Biochemist: A phenylalanine, set among strands and loops, marks this site on Suppressor of fused protein (SUFU) from Pseudomonadota.

The target sequence is: MAKKPTGTIGINRVDIHLDGDAIHTFVKLDFPPEKDAIEMLIAQDFVTSMNAKVAPTGMLWFMSEPTQNTENDFDFTITLPNGNTAWLELIEIAPLELFGGFDHVPADFKPYDLAKIITAKIMKKAVHYSGKLGKELYLPTYITHWGFIPSTSLINLVCYFLIQENHPFDGVYLYAPFQPGAGEGNVLAPIDPKFLAGFNPEQFKDNRVYNMDPTKVTLIKGQPSE

The starting minibinder, 91 residues long, is: MIFLVDLKLSLSTLKEGNEMVINHEGRIITFSRVDGKLRIEVRNSNGEIDELDLDFDEDIDDWESTELSDGSELKVRKEKNVLYFIINEKE

Computed backbone of the complex, before any changes:
């Protein structure tokens, strides 16, 4: 079983005691050490999260529970509401070659530069699958470190760059897992181009995003305004 | 009566055009500084984005409430360069 390193990500939790005191705790998401187990965890949680997103639209579900493949190039098989099967492929967004490992991930990035890296990684996968598809193909990218949680500008930049590309994916996502069965699946493609009307990526070229270290959150007691 | 503040954020390092991002209880929240405004964008678990614009330089002495698209309540208060906020989940 191949091992795969993961970063630190999870959720801040506030427990209120009977005396009114609050305790803030960072609850780390536990990743298994094996690559296949990590991917199964991510795929299951991604599908659960996406299915929750379609419930307000009146759809019961978007994707079936994934089945992990052992004998083909695609990581998972899913079933769509029309009964057809489709491929699900995962890639991790962790540009660790810039830092030397998860212990050295900085708290801030230029979203323009990171968006280029993410887009390039997606397009590298696109090349591998060109001309091989008899089914729809969905690509959740995912993170395992709080330093890569995507800001709005990062999402918009990746969306913009992907519109400029030709790729075989029927859906591309950036998934941030926070707790078992719950995370944030950001849609990167397809996007209606009108949502990016007037968007100029060059205006963000020197902008920075600061990701807040979840272990440094400060809880302050206050009173309700009532 | 004692109420809880989910988060206290220092805005002193938030420069014009830049963003801060946090994960708070499964929500990605982006704080950006644009044209003298503090923009707070809450990406909810249902995929909806809620947006609140505040004057960056003006204090908010009393809690201001906004209903999020999932029915939860976002309350904010701001004192100089410090933002306080509470998310009350819909029951």
């Amino acid at each position: 079983m191949a091992k795969k390193p993961t970063g630190t990500i999870g959720i801040n939790r506030v427990d209120i005691h009977l005396d009114g005191d609050a305790i803030h705790t960072f609850v780390k998401l536990d990743f298994p050490p094996e690559k296949d187990a990590i991917e199964m965890l991510i795929a299951q949680d991604f599908v659960t999260s996406m299915n929750a997103k379609v419930a307000p639209t009146g759809m019961l579900w978007f994707m079936s529970e994934p089945t992990q493949n052992t004998e083909n190039d695609f990581d998972f098989t899913i079933t769509l509401p029309n009964g057809n099967t489709a491929w699900l492929e995962l890639i991790e967004i962790a540009p660790l070659e810039l830092f030397g490992g998860f212990d050295h991930v900085p708290a801030d990035f230029k979203p323009y530069d990171l968006a280029k890296i993410i887009t390039a990684k997606i397009m590298k996968k696109a090349v591998h699958y060109s001309g091989k598809l008899g089914k729809e193909l969905y690509l959740p990218t995912y993170i395992t470190h709080w330093g890569f949680i995507p800001s709005t500008s990062l999402i918009n930049l990746v969306c913009y760059f992907l519109i400029q590309e030709n790729h075989p994916f029927d859906g591309v996502y950036l998934y941030a897992p926070f707790q078992p069965g719950a995370g944030e699946g950001n849609v990167l493609a397809p996007i209606d181009p009108k949502f990016l009307a007037g968007f100029n990526p060059e205006q963000f070229k020197d902008n920075r995003v600061y990701n807040m270290d979840p272990t440094k959150v400060t809880l302050i007691k206050g009173q309700p305004s009532e | 009566m004692i109420f809880l503040v989910d988060l206290k954020l220092s805005l002193s390092t938030l420069k014009e055009g830049n963003e801060m991002v946090i994960n708070h209880e499964g929500r990605i929240i982006t704080f950006s500084r644009v044209d003298g405004k503090l923009r707070i964008e809450v990406r909810n678990s249902n995929g909806e984005i809620d947006e609140l614009d505040l004057d960056f330089d003006e204090d908010i002495d009393d809690w201001e409430s906004t209903e999020l698209s999932d029915g939860s309540e976002l309350k904010v208060r701001k004192e100089k360069n410090v933002l306080y906020f509470i998310i009350n989940e819909k029951e």

How do they meet?

Structural biologist: Every structure and outcome here is computed, and none is measured. That phenylalanine, target Phe178, touches binder Asn23 and Ile28. The binder's second strand pairs with the backbone of target Arg208, Tyr210 and Met212, while its first strand runs along target Ile220.

Biochemist: How does M1A/E19I in the binder change affinity for the target?

Structural biologist: It is predicted to lower it sharply, leaving no reliable pose. Binder Glu19, on the second strand, hydrogen-bonds to target Ser151 and Ser153, which an isoleucine side chain cannot do. That is a plausible cause, but binder Met1, resting on target Pro224, changes too. The starting design remains our reference.

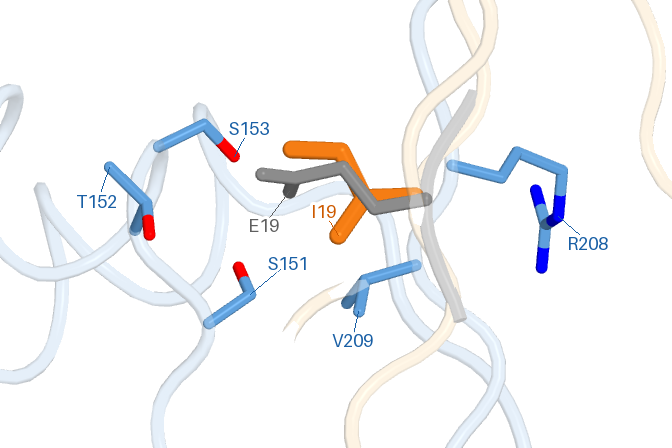
E19I laid onto the earlier pose, with the old side chain gray, the new one orange, and target residues including Ser151 and Ser153 blue. Here and below, any dashes link polar atoms that lie close in one sampled model; the discussion ignores those that don't recur across predictions.

Biochemist: Determine whether binding rises after I28V.

Structural biologist: Yes, predicted binding rises greatly, and this mutant becomes the reference. On the binder's third strand, Val28 still touches target Ile149, Phe178 and Glu184 but releases Pro150. Binder Glu25 gains hydrogen bonds to target Asn12 and Val14, and binder Arg43 to target Pro150, while binder Thr30 loses its bonds to target Thr152. Perhaps one carbon fewer lets the binder settle better.

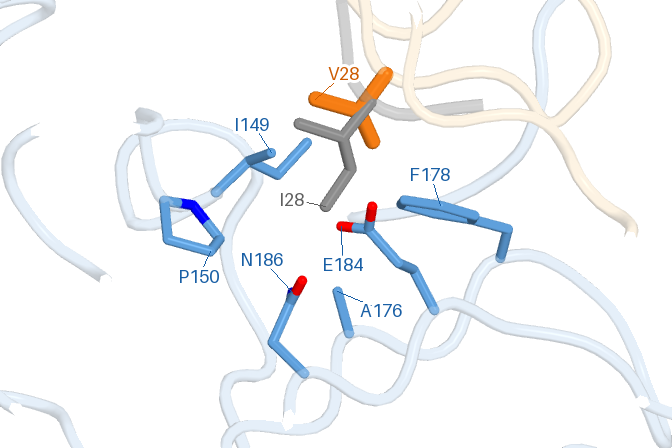
I28V beside target Ile149, Pro150, Phe178 and Glu184.

Biochemist: Does V28N tend to improve or spoil binding?

Structural biologist: It is expected to spoil it badly, and no dependable pose emerges. Asparagine is close to valine in size, but its polar amide is presumably costly to bury against target Ile149 and Phe178. Binder Val28 stays.

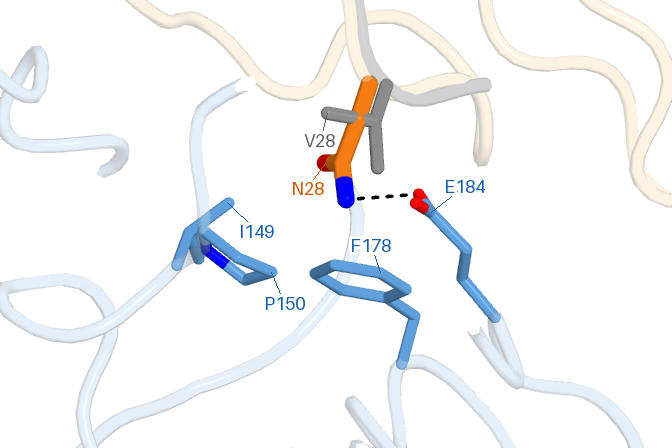
V28N with target Ile149, Pro150, Phe178 and Glu184.

Biochemist: Tell me whether V21E/R43Y affects binding.

Structural biologist: It seems to: modelled binding weakens greatly and the pose becomes uncertain, so neither swap is kept. Binder Val21 lies against target Ser151 within the paired strands, where a charge may be unwelcome. Binder Arg43, on the fourth strand, forms a salt bridge with target Glu184 that tyrosine cannot replace. Either swap could be responsible.

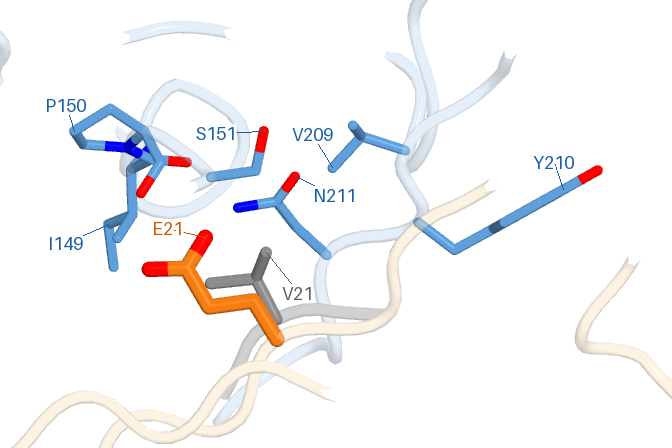
V21E laid onto the earlier pose, near target Ile149, Ser151 and Tyr210.

Biochemist: What does I22L/E25D/V28I do to affinity?

Structural biologist: It lowers predicted affinity, so the reference stands. Binder Leu22 touches target Met212 just as isoleucine does. In a binder loop, the shorter Asp25 loses glutamate's contacts with target Asn12, Arg13 and Val14, while binder Ile28 meets target Pro150 again. Undoing the helpful valine swap probably contributes, though this mutant cannot apportion the loss.

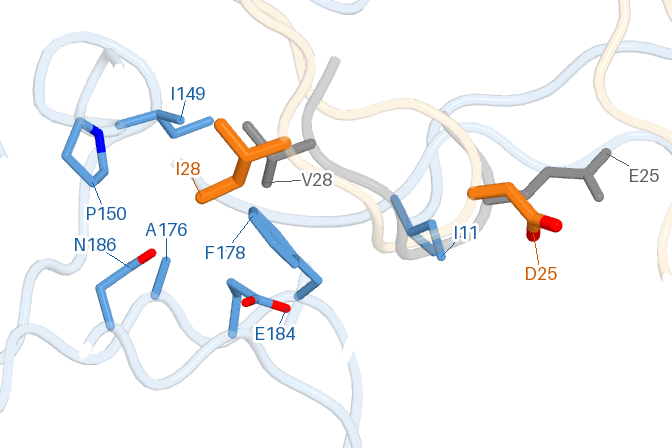
V28I and E25D with target Ile11, Ile149, Pro150 and Phe178.

Biochemist: Does binding rise after N18D/N46L?

Structural biologist: Yes, it rises in the prediction, and both swaps enter the reference. On the second strand, binder Asp18 keeps the hydrogen bond to target Arg208's backbone and adds one to Asn207. Binder Asn46, in a loop, only grazes target Lys53, whereas leucine rests on target Ala52. The polar bond, the nonpolar contact or both may help.

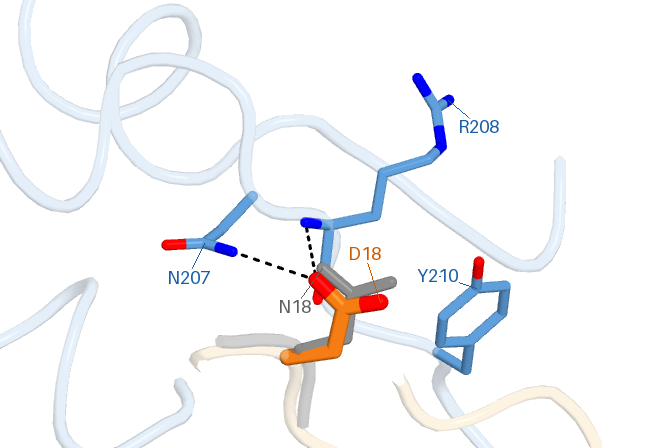
N18D beside target Asn207, Arg208 and Tyr210.

Biochemist: Let me know whether E25Q/S45L tends to improve or spoil binding.

Structural biologist: It seems to do neither in the model, so the reference is unchanged. Binder Gln25 keeps the backbone bond to target Asn12 but not the bond to Val14. Binder Leu45, replacing a loop serine that hardly reaches the target, lies against target Phe178, Gly183 and Glu184. Binder Asp18 also loses its bond to target Asn207.

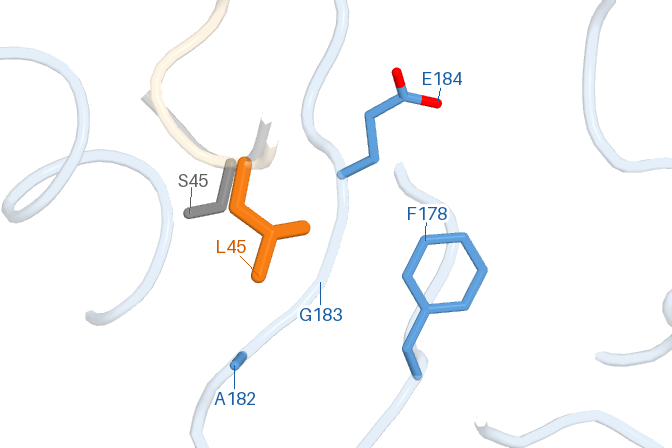
S45L in the double mutant, with target Phe178, Gly183 and Glu184.

Biochemist: Tell me whether S45L alone affects binding.

Structural biologist: It doesn't appear to: computed binding is about level, and serine stays. Leucine makes the same new contacts, so the glutamine probably isn't masking a benefit in the double mutant. Extra contact need not pay.

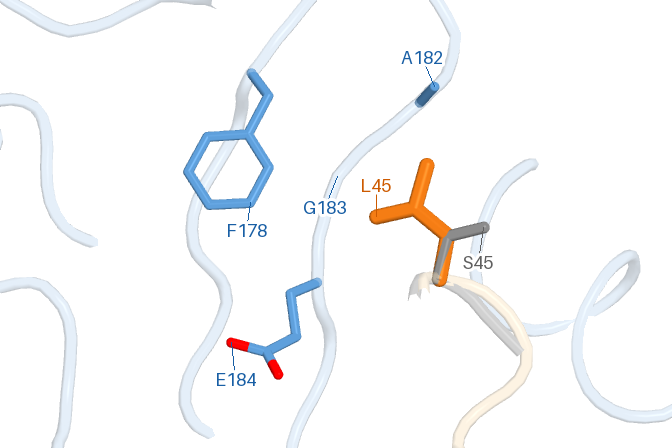
S45L alone, with target Phe178, Ala182, Gly183 and Glu184.

Biochemist: How does M20I change affinity?

Structural biologist: It is predicted to leave it about unchanged, and is not carried forward. Branched isoleucine generally suits a strand, but at this second-strand position it only brushes target Tyr210, as methionine does.

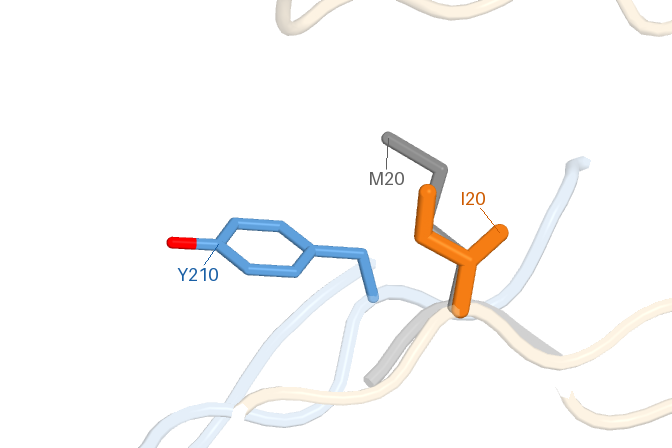
M20I near target Tyr210.

Biochemist: Determine whether binding rises after F3L/D6E/D18A.

Structural biologist: No, predicted binding falls, and the reference holds. Near the binder's amino terminus, Leu3 adds contacts with target Ile16 and Gly20 but loses a backbone bond to Gly222, while binder Glu6 pairs with target Ile220. Binder Ala18 still touches target Tyr210 but loses the hydrogen bonds to Asn207 and Arg208. The lost bonds may outweigh the gains, though no swap is isolated.

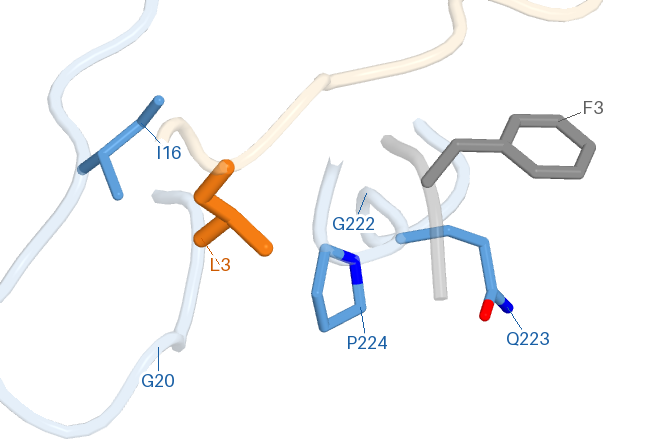
F3L with the old binder laid onto the new pose, near target Ile16, Gly20 and Gly222.

Biochemist: Is D6Y/M20I/D59G likely to improve or spoil binding?

Structural biologist: It is expected to improve it, and all three swaps join the reference. On the first strand, binder Asp6 scarcely meets the target, whereas Tyr6 lies against target Ile220 and pairs with its backbone. Binder Leu4 gains a backbone bond to target Gly222. Binder Ile20 now contacts target Tyr210 and Met212, and loop position 59 makes no lasting contact either way. Tyrosine favors strands more than aspartate does, which may help, but glutamate makes similar contacts in the previous mutant, so the credit stays with the combination.

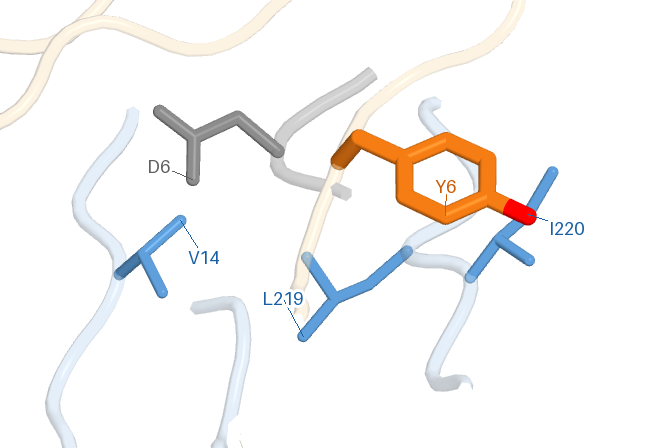
D6Y beside target Val14, Leu219 and Ile220.

Biochemist: Does E25Q by itself affect binding?

Structural biologist: Not appreciably in the prediction, so glutamate stays. Binder Gln25 preserves the hydrogen bonds to target Asn12 and Val14 and the contact with Arg13. The negative charge therefore looks dispensable, even beside an arginine.

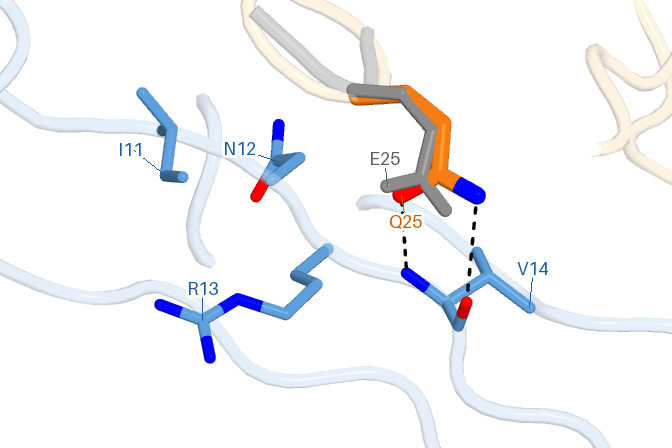
E25Q with target Asn12, Arg13 and Val14.

Biochemist: How does M1Q change affinity?

Structural biologist: Predicted affinity hardly moves, and methionine stays. In this reference the binder's first residue has no persistent contact with the target, and glutamine finds none either.

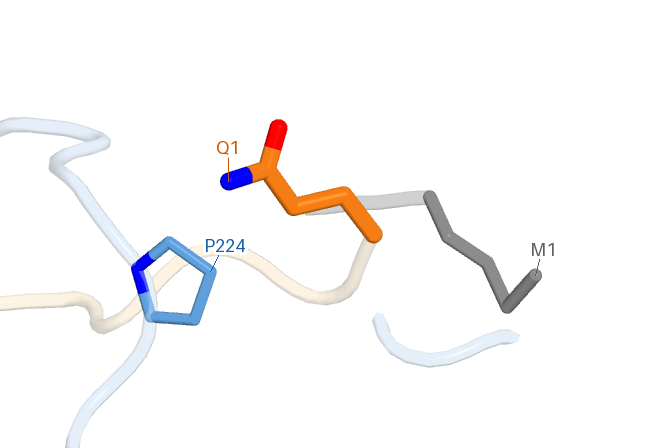
M1Q with the old binder laid onto the new pose, near target Pro224.

Biochemist: Does binding rise after I22L alone?

Structural biologist: No, it stays flat in the model, and isoleucine is retained. Both isomers offer a similar nonpolar surface to target Met212. That suggests the earlier loss with I22L/E25D/V28I comes from the other swaps, although the background differs.

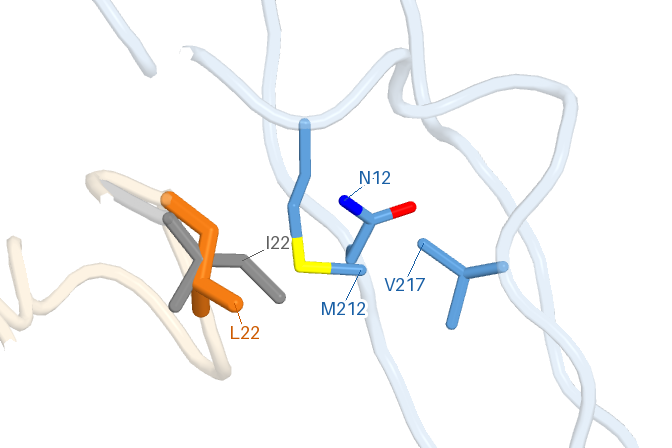
I22L beside target Asn12, Met212 and Val217.

Biochemist: Let me know whether F3P/E79I tends to help or harm binding.

Structural biologist: It is predicted to do neither, so the reference stands. Binder Pro3 gives up phenylalanine's contact with target Gly20, while binder Ile79, on the seventh strand, reaches target Pro224, which glutamate does not. The effects may cancel, or both may be minor.

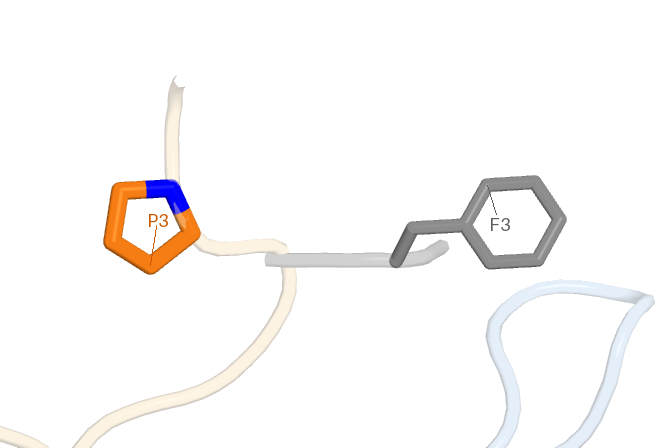
F3P with the old binder laid onto the new pose and no target residue close enough to draw.

Biochemist: Tell me whether L7V/N23I affects binding.

Structural biologist: It seems to: computed binding weakens, and neither swap is kept. On the first strand, the shorter binder Val7 no longer reaches target Val217. On the second, binder Ile23 still touches target Phe178 and adds Ile11 and Ile149, but loses asparagine's side-chain hydrogen bond to the backbone of target Asn12. Binder Asp18 also lets go of target Asn207. Either swap could account for the decline.

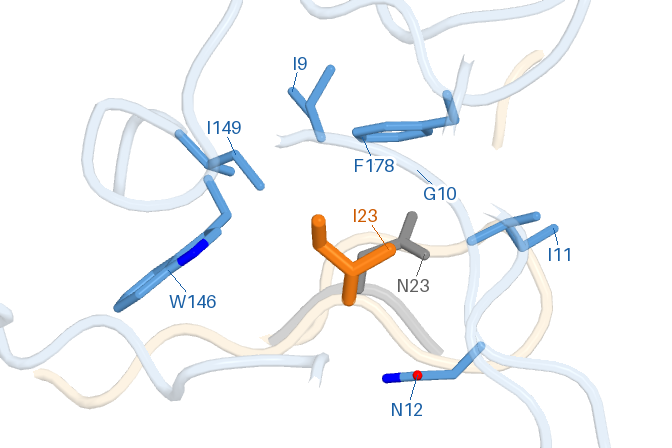
N23I among target Ile11, Asn12, Ile149 and Phe178.

Biochemist: Which design comes out best overall?

Structural biologist: The one carrying D6Y/N18D/M20I/I28V/N46L/D59G. It is predicted to bind far better than the start, with a confidently modelled interface.

Its sequence is: MIFLVYLKLSLSTLKEGDEIVINHEGRVITFSRVDGKLRIEVRNSLGEIDELDLDFDEGIDDWESTELSDGSELKVRKEKNVLYFIINEKE

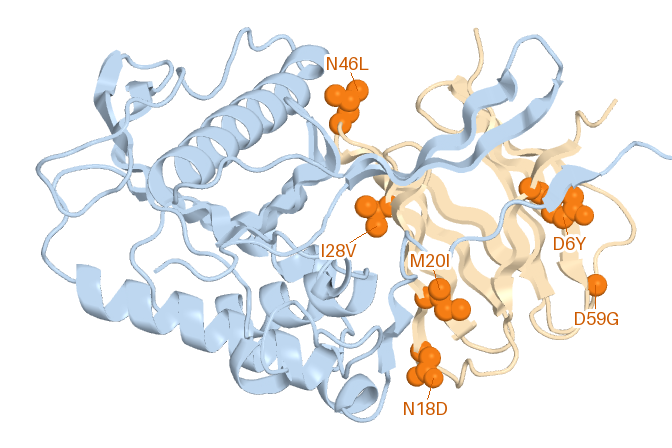
The whole final complex, with the target pale blue, the binder pale orange, and side chains that differ from the start as orange spheres.

Biochemist: What does this target want from a binder?

Structural biologist: The predictions favor backbone pairing along two stretches: binder Leu4 and Tyr6 with target Gly222 and Ile220, and binder Glu19 and Val21 with target Arg208, Tyr210 and Met212. The clearest side-chain preference is a compact, nonpolar valine at binder position 28, against target Ile149 and Phe178. Both the larger isoleucine and the polar asparagine fare far worse.

Less certainly, because the evidence comes from combined swaps, they favor hydrogen-bonding side chains at binder positions 18, 19 and 23, and arginine at 43 opposite target Glu184. They also favor leucines at binder positions 7 and 46, reaching target Val217 and Ala52. Binder position 22 accepts isoleucine or leucine, and 25 accepts glutamate or glutamine.

They argue against trading those polar contacts for nonpolar ones, or putting a negative charge at binder position 21. Added hydrophobic contact at binder position 45 brings no predicted gain, so a precise fit seems to matter more here than extra surface.